Substitutions in a nanobody against a TIGR02450 family Trp-rich protein

The target is a TIGR02450 family Trp-rich protein from Alteromonadales.

Target sequence: MTQKNVVNPKHLLHSKWTAQQVVKKQKHFIVVELIVDDDNVVQACDIEAVINQQRQRIDWRLLKDKTVWLPGWK

Starting nanobody, numbered sequentially along the chain: QVQLVESGGGLVQAGDSLRLSCAASGRADLLMVMAWFRQAPGKEREFVAAIDLLDDKPYYADSVRGRFTISKDNAKNTVNLRMNSLKSEDTAIYYCAASLLFNSDLYSRPEEYGYWGQGTQVTVSS

Predicted complex (target, then binder):
């Protein structure tokens, strides 16, 4: 049942996202940093809420969950 | 969805050591942080320790620094709290908590954690 977003880690930095449920007034996000391992494989990313610049680190694969995230600022 | 199960609580004497474990299941591979909180009767839930699951960096409340050690097992889905030099004021229900999101400035706030275990009782007698 769950549809997935297509997420390419090579294009992840500065990508824009919209939370499907708004929490703490945070609806729109941008990826501001990638966290890579010793082999330059992306492990996680920092997302920054547009409204207050609060940053949170997530596993980048969470952005694939279309029930939580939409690509772009919608 | 993540489920957390604590184990290792019990009755010990002051000065003793005890090890708590928290096993995570479900979508546990996406967790960014796991933590321990505790709550004594009539008190608010307070932060004890957290561990960044990506780099293994530990964080401690001042009241336990130097006595407690948080670590994760090589299996990755289990976090341990080794409690040394226990005192009567350490008596509480200890809760495991976890989050898919990690903010290194806010790790001590219980509202930053979306998943909680049922708790395990630790009682330290004099």
């Amino acid at each position: 049942m769950t549809q997935k977003n297509v997420v390419n880690p090579k294009h992840l930095l500065h990508s824009k996202w919209t939370a499907q449920q708004v929490v703490k007034k945070q609806k729109h996000f941008i990826v501001v940093e990638l966290i890579v391992d010793d082999d330059n494989v992306v492990q996680a990313c920092d997302i920054e809420a547009v409204i207050n610049q609060q940053r949170q680190r997530i596993d980048w694969r969470l952005l694939k969950d279309k029930t939580v995230w939409l690509p772009g600022w919608k | 969805q993540v489920q957390l199960v604590e184990s290792g609580g019990g009755l010990v004497q002051a000065g003793d050591s005890l090890r708590l474990s928290c096993a995570a299941s479900g979508r546990a591979d996406l967790l960014m942080v796991m933590a321990w909180f505790r709550q004594a009767p009539g008190k608010e839930r307070e932060f004890v320790a957290a561990i960044d699951l990506l780099d293994d960096k530990p964080y401690y409340a001042d009241s336990v620094r130097g006595r407690f050690t948080i670590s994760k097992d090589n299996a990755k889905n289990t976090v341990n709290l080794r409690m040394n030099s226990l005192k009567s004021e350490d008596t509480a229900i200890y809760y495991c908590a976890a989050s898919l999101l990690f903010n290194s400035d806010l790790y001590s706030r219980p509202e930053e954690y979306g998943y909680w275990g049922q708790g395990t009782q630790v009682t330290v007698s004099s």

Every structure and every effect on binding described here comes from computation, not from experiment.

1. D55E, in CDR2 of the binder, is predicted to boost binding and becomes the running best. D55 has no stable contact with the target, whereas E55 forms a salt bridge with target R57. The charge is unchanged, so the extra methylene probably gives the carboxylate the reach it needs.

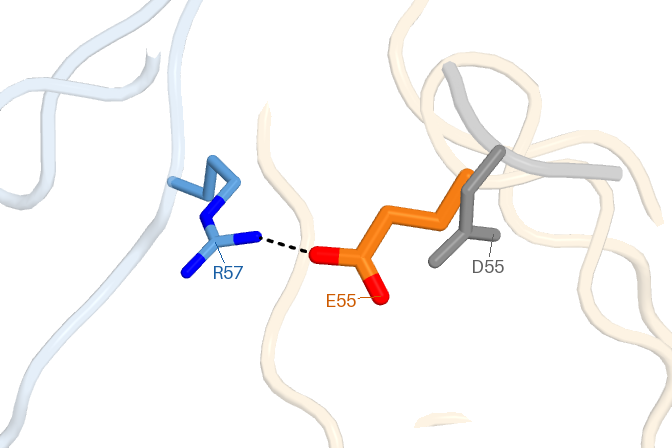
D55E beside target R57, with the old side chain in gray, the new one in orange and target residues in blue. Throughout, dashed lines are the polar contacts of just the one model drawn; the text goes by what most predictions agree on, which may be fewer bonds.

2. With F102E, in CDR3, predicted affinity is much lower, and the substitution is dropped. F102 makes a backbone-to-backbone hydrogen bond with R57, in a target strand, but the variant cannot be placed on the target reliably. Glutamate has the same backbone groups, so the phenyl ring may help hold the loop in shape, or a charge may be unwelcome here.

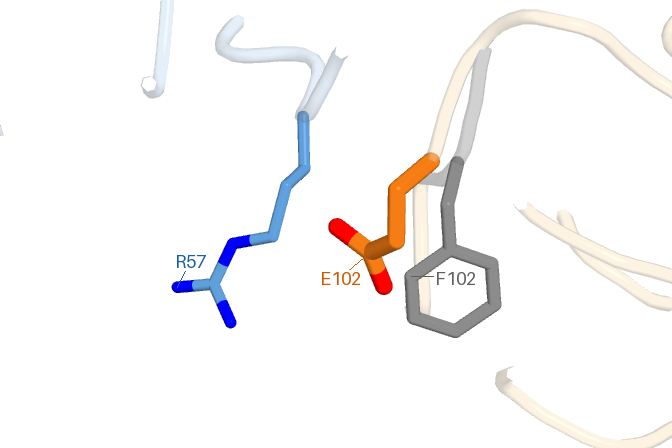
F102E, overlaid on the earlier design's pose, with target R57.

3. L30Y, in CDR1, leaves predicted affinity about the same and is not kept. Leucine rests against target D59 and R61, and tyrosine also reaches L62, next to R61 in a helix. That wider contact brings no evident gain.

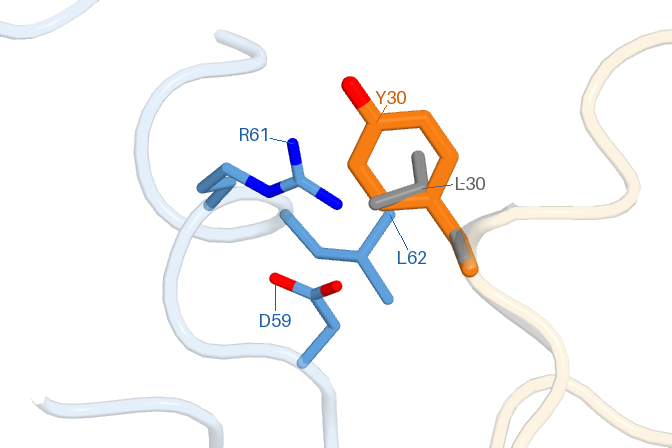
L30Y with target D59, R61 and L62.

4. The pair L30Q/L101S makes little difference to predicted binding, so the running best stands. Q30 keeps target D59 and exchanges R61 for L62. In CDR3, L101 lies against target Q56 and I58, while S101 loses I58 but hydrogen-bonds to Q56. The polar bond may offset the lost hydrophobic contact, although the two substitutions cannot be judged separately.

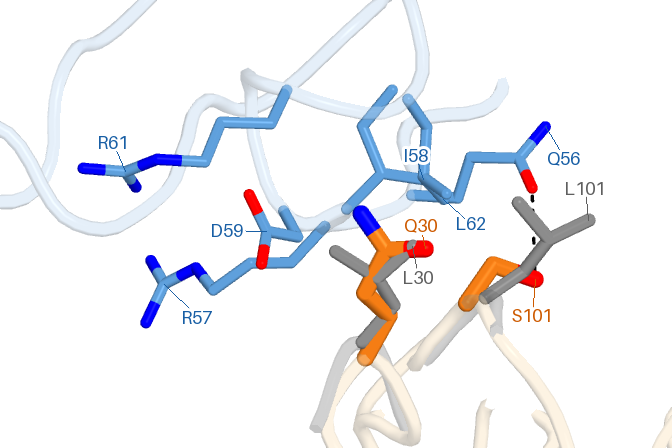
L30Q/L101S with target Q56, R57, I58, D59, R61 and L62.

5. For L30Y/L101Y, predicted affinity is higher, and both substitutions enter the running best. Y30 again adds target L62, Y101 keeps leucine's partners Q56 and I58, and the salt bridge from binder D29 to target R61 disappears. Because L30Y alone was neutral, the gain probably comes from Y101, alone or in concert with Y30. Its flat ring may cover this part of the target strand better than leucine does.

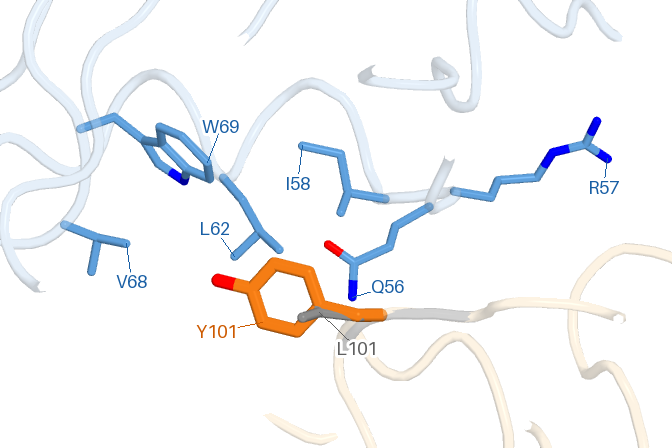
L101Y with target Q56, R57, I58, L62, V68 and W69.

6. D56G, in CDR2, has no appreciable effect on predicted affinity and is set aside. Neither residue holds a lasting contact with the target. Unlike the neighbouring binder E55, this acidic side chain appears dispensable.

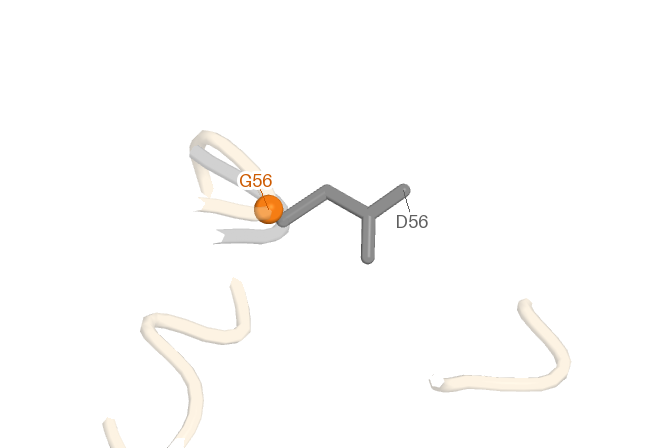
D56G, with no target residue near enough to be drawn.

7. Predicted binding is essentially unchanged by E112Q, in CDR3, and the glutamate stays. The amide gives up the salt bridge to K24, in a target loop, and finds no steady replacement. That ion pair seems to be worth little, perhaps because water competes well for both charges.

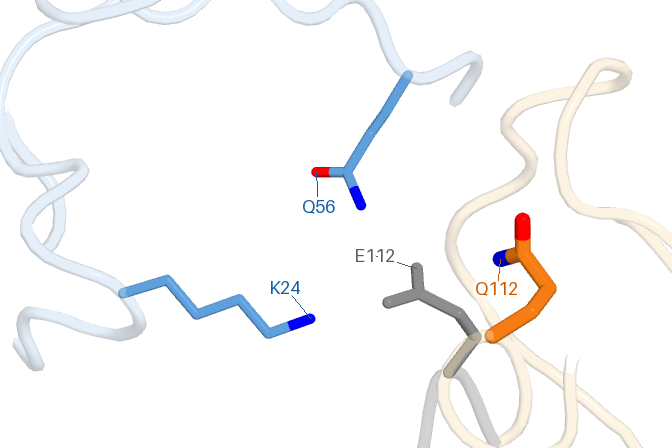
E112Q with target K24 and Q56.

8. L54I, in CDR2, is predicted to diminish binding and is discarded. Leucine packs against I35 in a target strand, whereas isoleucine meets Q43 instead. The salt bridge between binder D29 and target R61 returns, without making up the difference. The two side chains are isomers, so shape is the likely cause: branching nearer the backbone seems to cost the hydrophobic contact with I35.

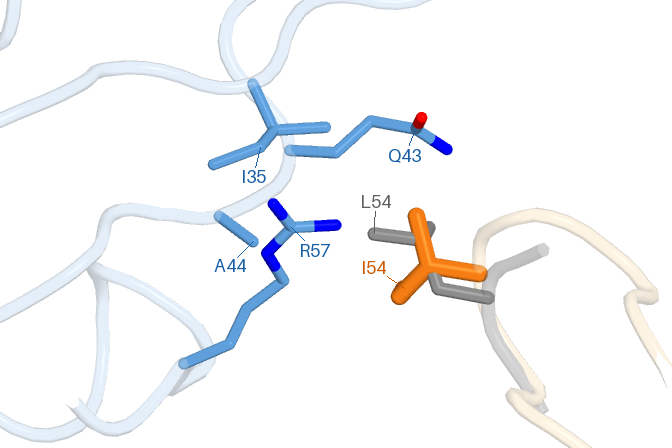
L54I with target I35, Q43, A44 and R57.

9. Y101W gives a much lower predicted affinity, and tyrosine is retained. Tryptophan keeps target Q56 and I58 and adds I47 and W69, so the contacts alone do not explain the loss. The larger indole may fit only by straining the binder loop, and touching more of the target need not mean fitting it better.

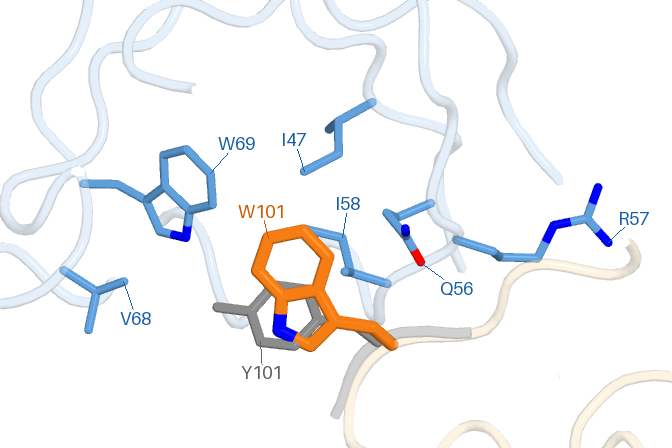
Y101W with target I47, Q56, R57, I58, V68 and W69.

10. Y101V is predicted to diminish binding and is not adopted. Valine still touches target Q56 but no longer reaches I58. Serine also lost I58 in trial 4, but it gained a hydrogen bond that valine's side chain cannot make, and it was compared with leucine. Valine probably leaves uncovered a surface that tyrosine fills.

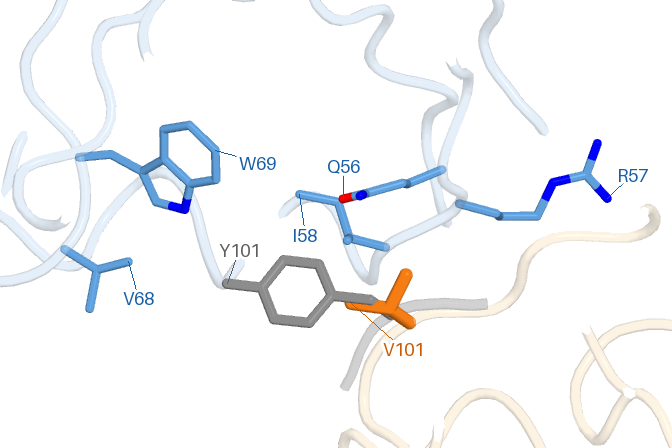
Y101V with target Q56, R57, I58, V68 and W69.

11. With L54H, predicted affinity falls sharply, so leucine remains. Histidine loses target I35 and only grazes Q43 and D59. A flat, polar ring is presumably a poor partner for an aliphatic side chain, and as with isoleucine, the decline accompanies the loss of I35.

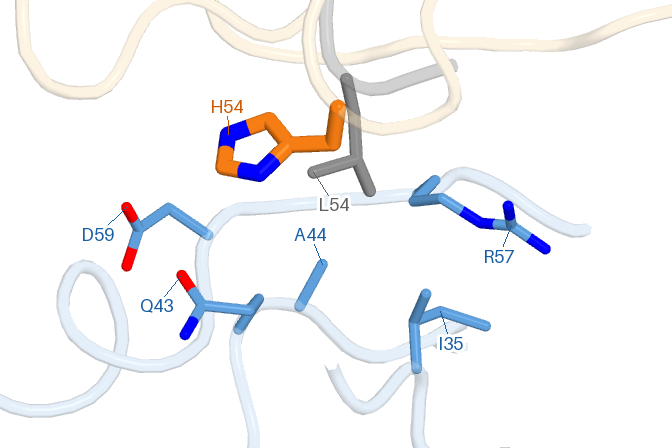
L54H with target I35, Q43, A44, R57 and D59.

12. L100P, in CDR3, leaves predicted binding roughly level and is not carried forward. Leucine sits against target L62, while proline merely brushes R57, I58 and L62. Binder Y101 now packs against L62, which may compensate for the looser contact at position 100.

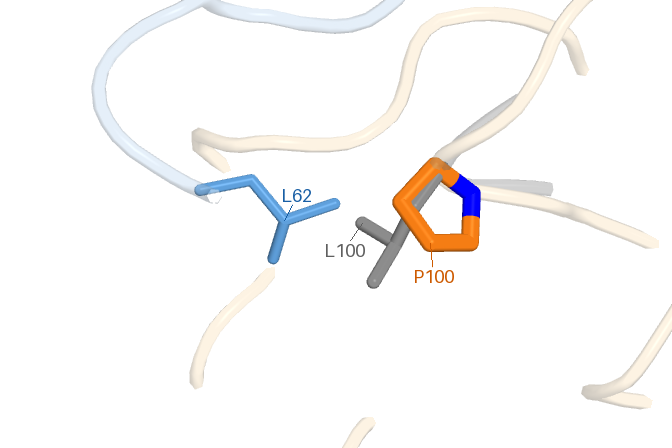
L100P with target L62.

13. L100Y is predicted to boost binding and joins the running best. Tyrosine preserves leucine's contact with target L62, and binder Y101 reaches L62 as well. Proline also brought Y101 to this residue, with no net gain, so the advantage plausibly lies in having both rings against the hydrophobic side chain of L62.

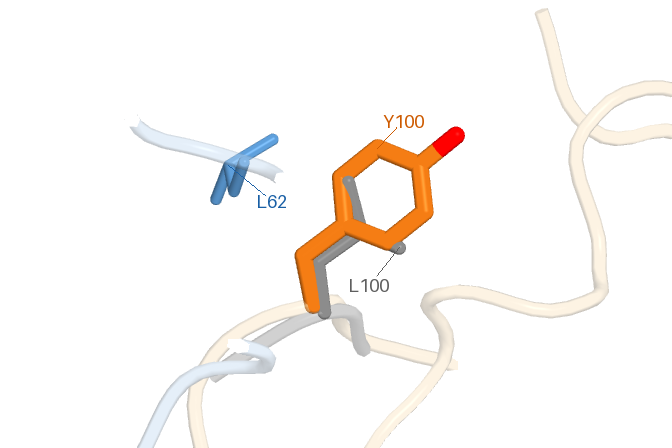
L100Y with target L62.

14. Predicted affinity is far lower with Y101E, which is dropped. In the running best, Y101 now touches target Q56, I58, L62 and W69, and glutamate keeps only Q56 and I58. Target R57 gains a salt bridge with binder D52 and packing from binder L54 and F102, but these do not offset the loss. Removing the ring and placing a charge beside nonpolar residues are both likely to be costly.

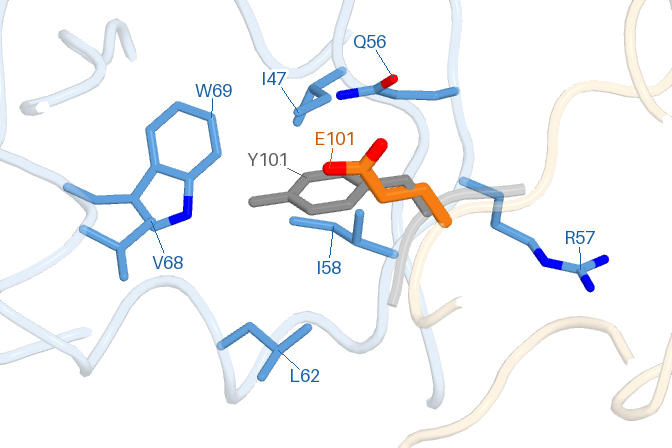
Y101E with target I47, Q56, R57, I58, L62, V68 and W69.

15. Y30F hardly alters predicted affinity, and Y30 stays. Phenylalanine lies against the same target residues, D59, R61 and L62. The hydroxyl appears unnecessary, in keeping with the tolerance this position has shown.

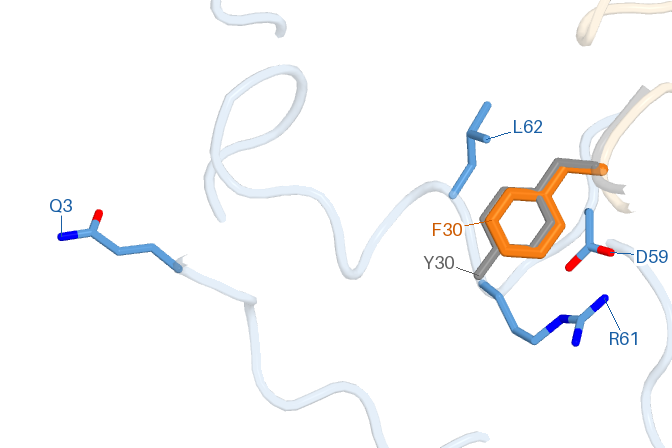
Y30F with target Q3, D59, R61 and L62.

16. L54N/L106D is predicted to diminish binding greatly, and neither substitution is kept. Beforehand, L54 packs against target I35, and L106, in CDR3, only skims target Q54. Afterwards the model offers no dependable arrangement of the complex. Losing L54 would fit the earlier results at that position, but the new charge at binder position 106 could also be responsible.

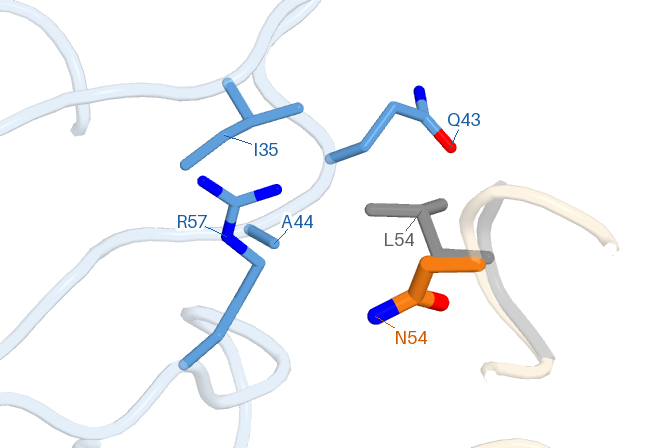
L54N, overlaid on the earlier design's pose, with target I35, Q43, A44 and R57.

17. G114S, in CDR3, is about neutral for predicted binding and is left out. Neither glycine nor serine engages the target steadily, and the loop seems to accept the small added side chain.

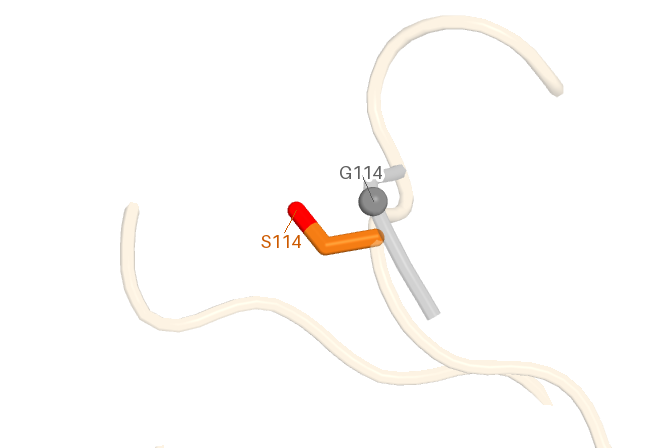
G114S, with no target residue close enough to be shown.

The best design overall is that of trial 13, which carries L30Y/D55E/L100Y/L101Y. Its predicted affinity is much higher than that of the starting nanobody, and its interface is modelled with confidence.

Final sequence: QVQLVESGGGLVQAGDSLRLSCAASGRADYLMVMAWFRQAPGKEREFVAAIDLLEDKPYYADSVRGRFTISKDNAKNTVNLRMNSLKSEDTAIYYCAASYYFNSDLYSRPEEYGYWGQGTQVTVSS

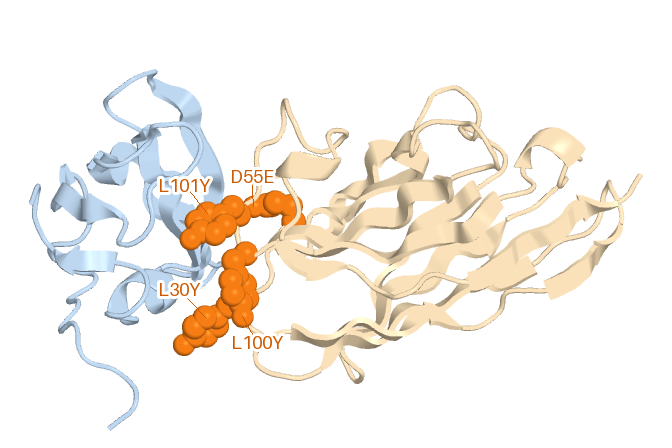
The whole final complex, with the target in pale blue, the binder in pale orange and the side chains that differ from the start as orange spheres.

The predictions favor a binder that follows the target strand from R55 to D59 and covers the adjacent helix at L62. Binder F102 and N103 hydrogen-bond to the backbone of target R57 and R55, while binder M32 lies over R57, I58 and D59. M32 and N103 were never varied, nor was binder R27, which pairs with target D65, so their side-chain preferences remain open.

Among the residues tried, the predictions favor tyrosine at binder position 101, against target Q56, I58, L62 and W69, and another at 100, against L62. In CDR2 they favor leucine at 54 for target I35, and glutamate at 55, long enough to reach target R57. Binder position 30 accepts leucine or an aromatic ring, and positions 56, 112 and 114 are indifferent to the changes tried, even when a salt bridge is lost. The predictions weigh against glutamate at 101 or 102, against either the bulkier tryptophan or the shorter valine at 101, and against replacements at 54 that give up the contact with target I35.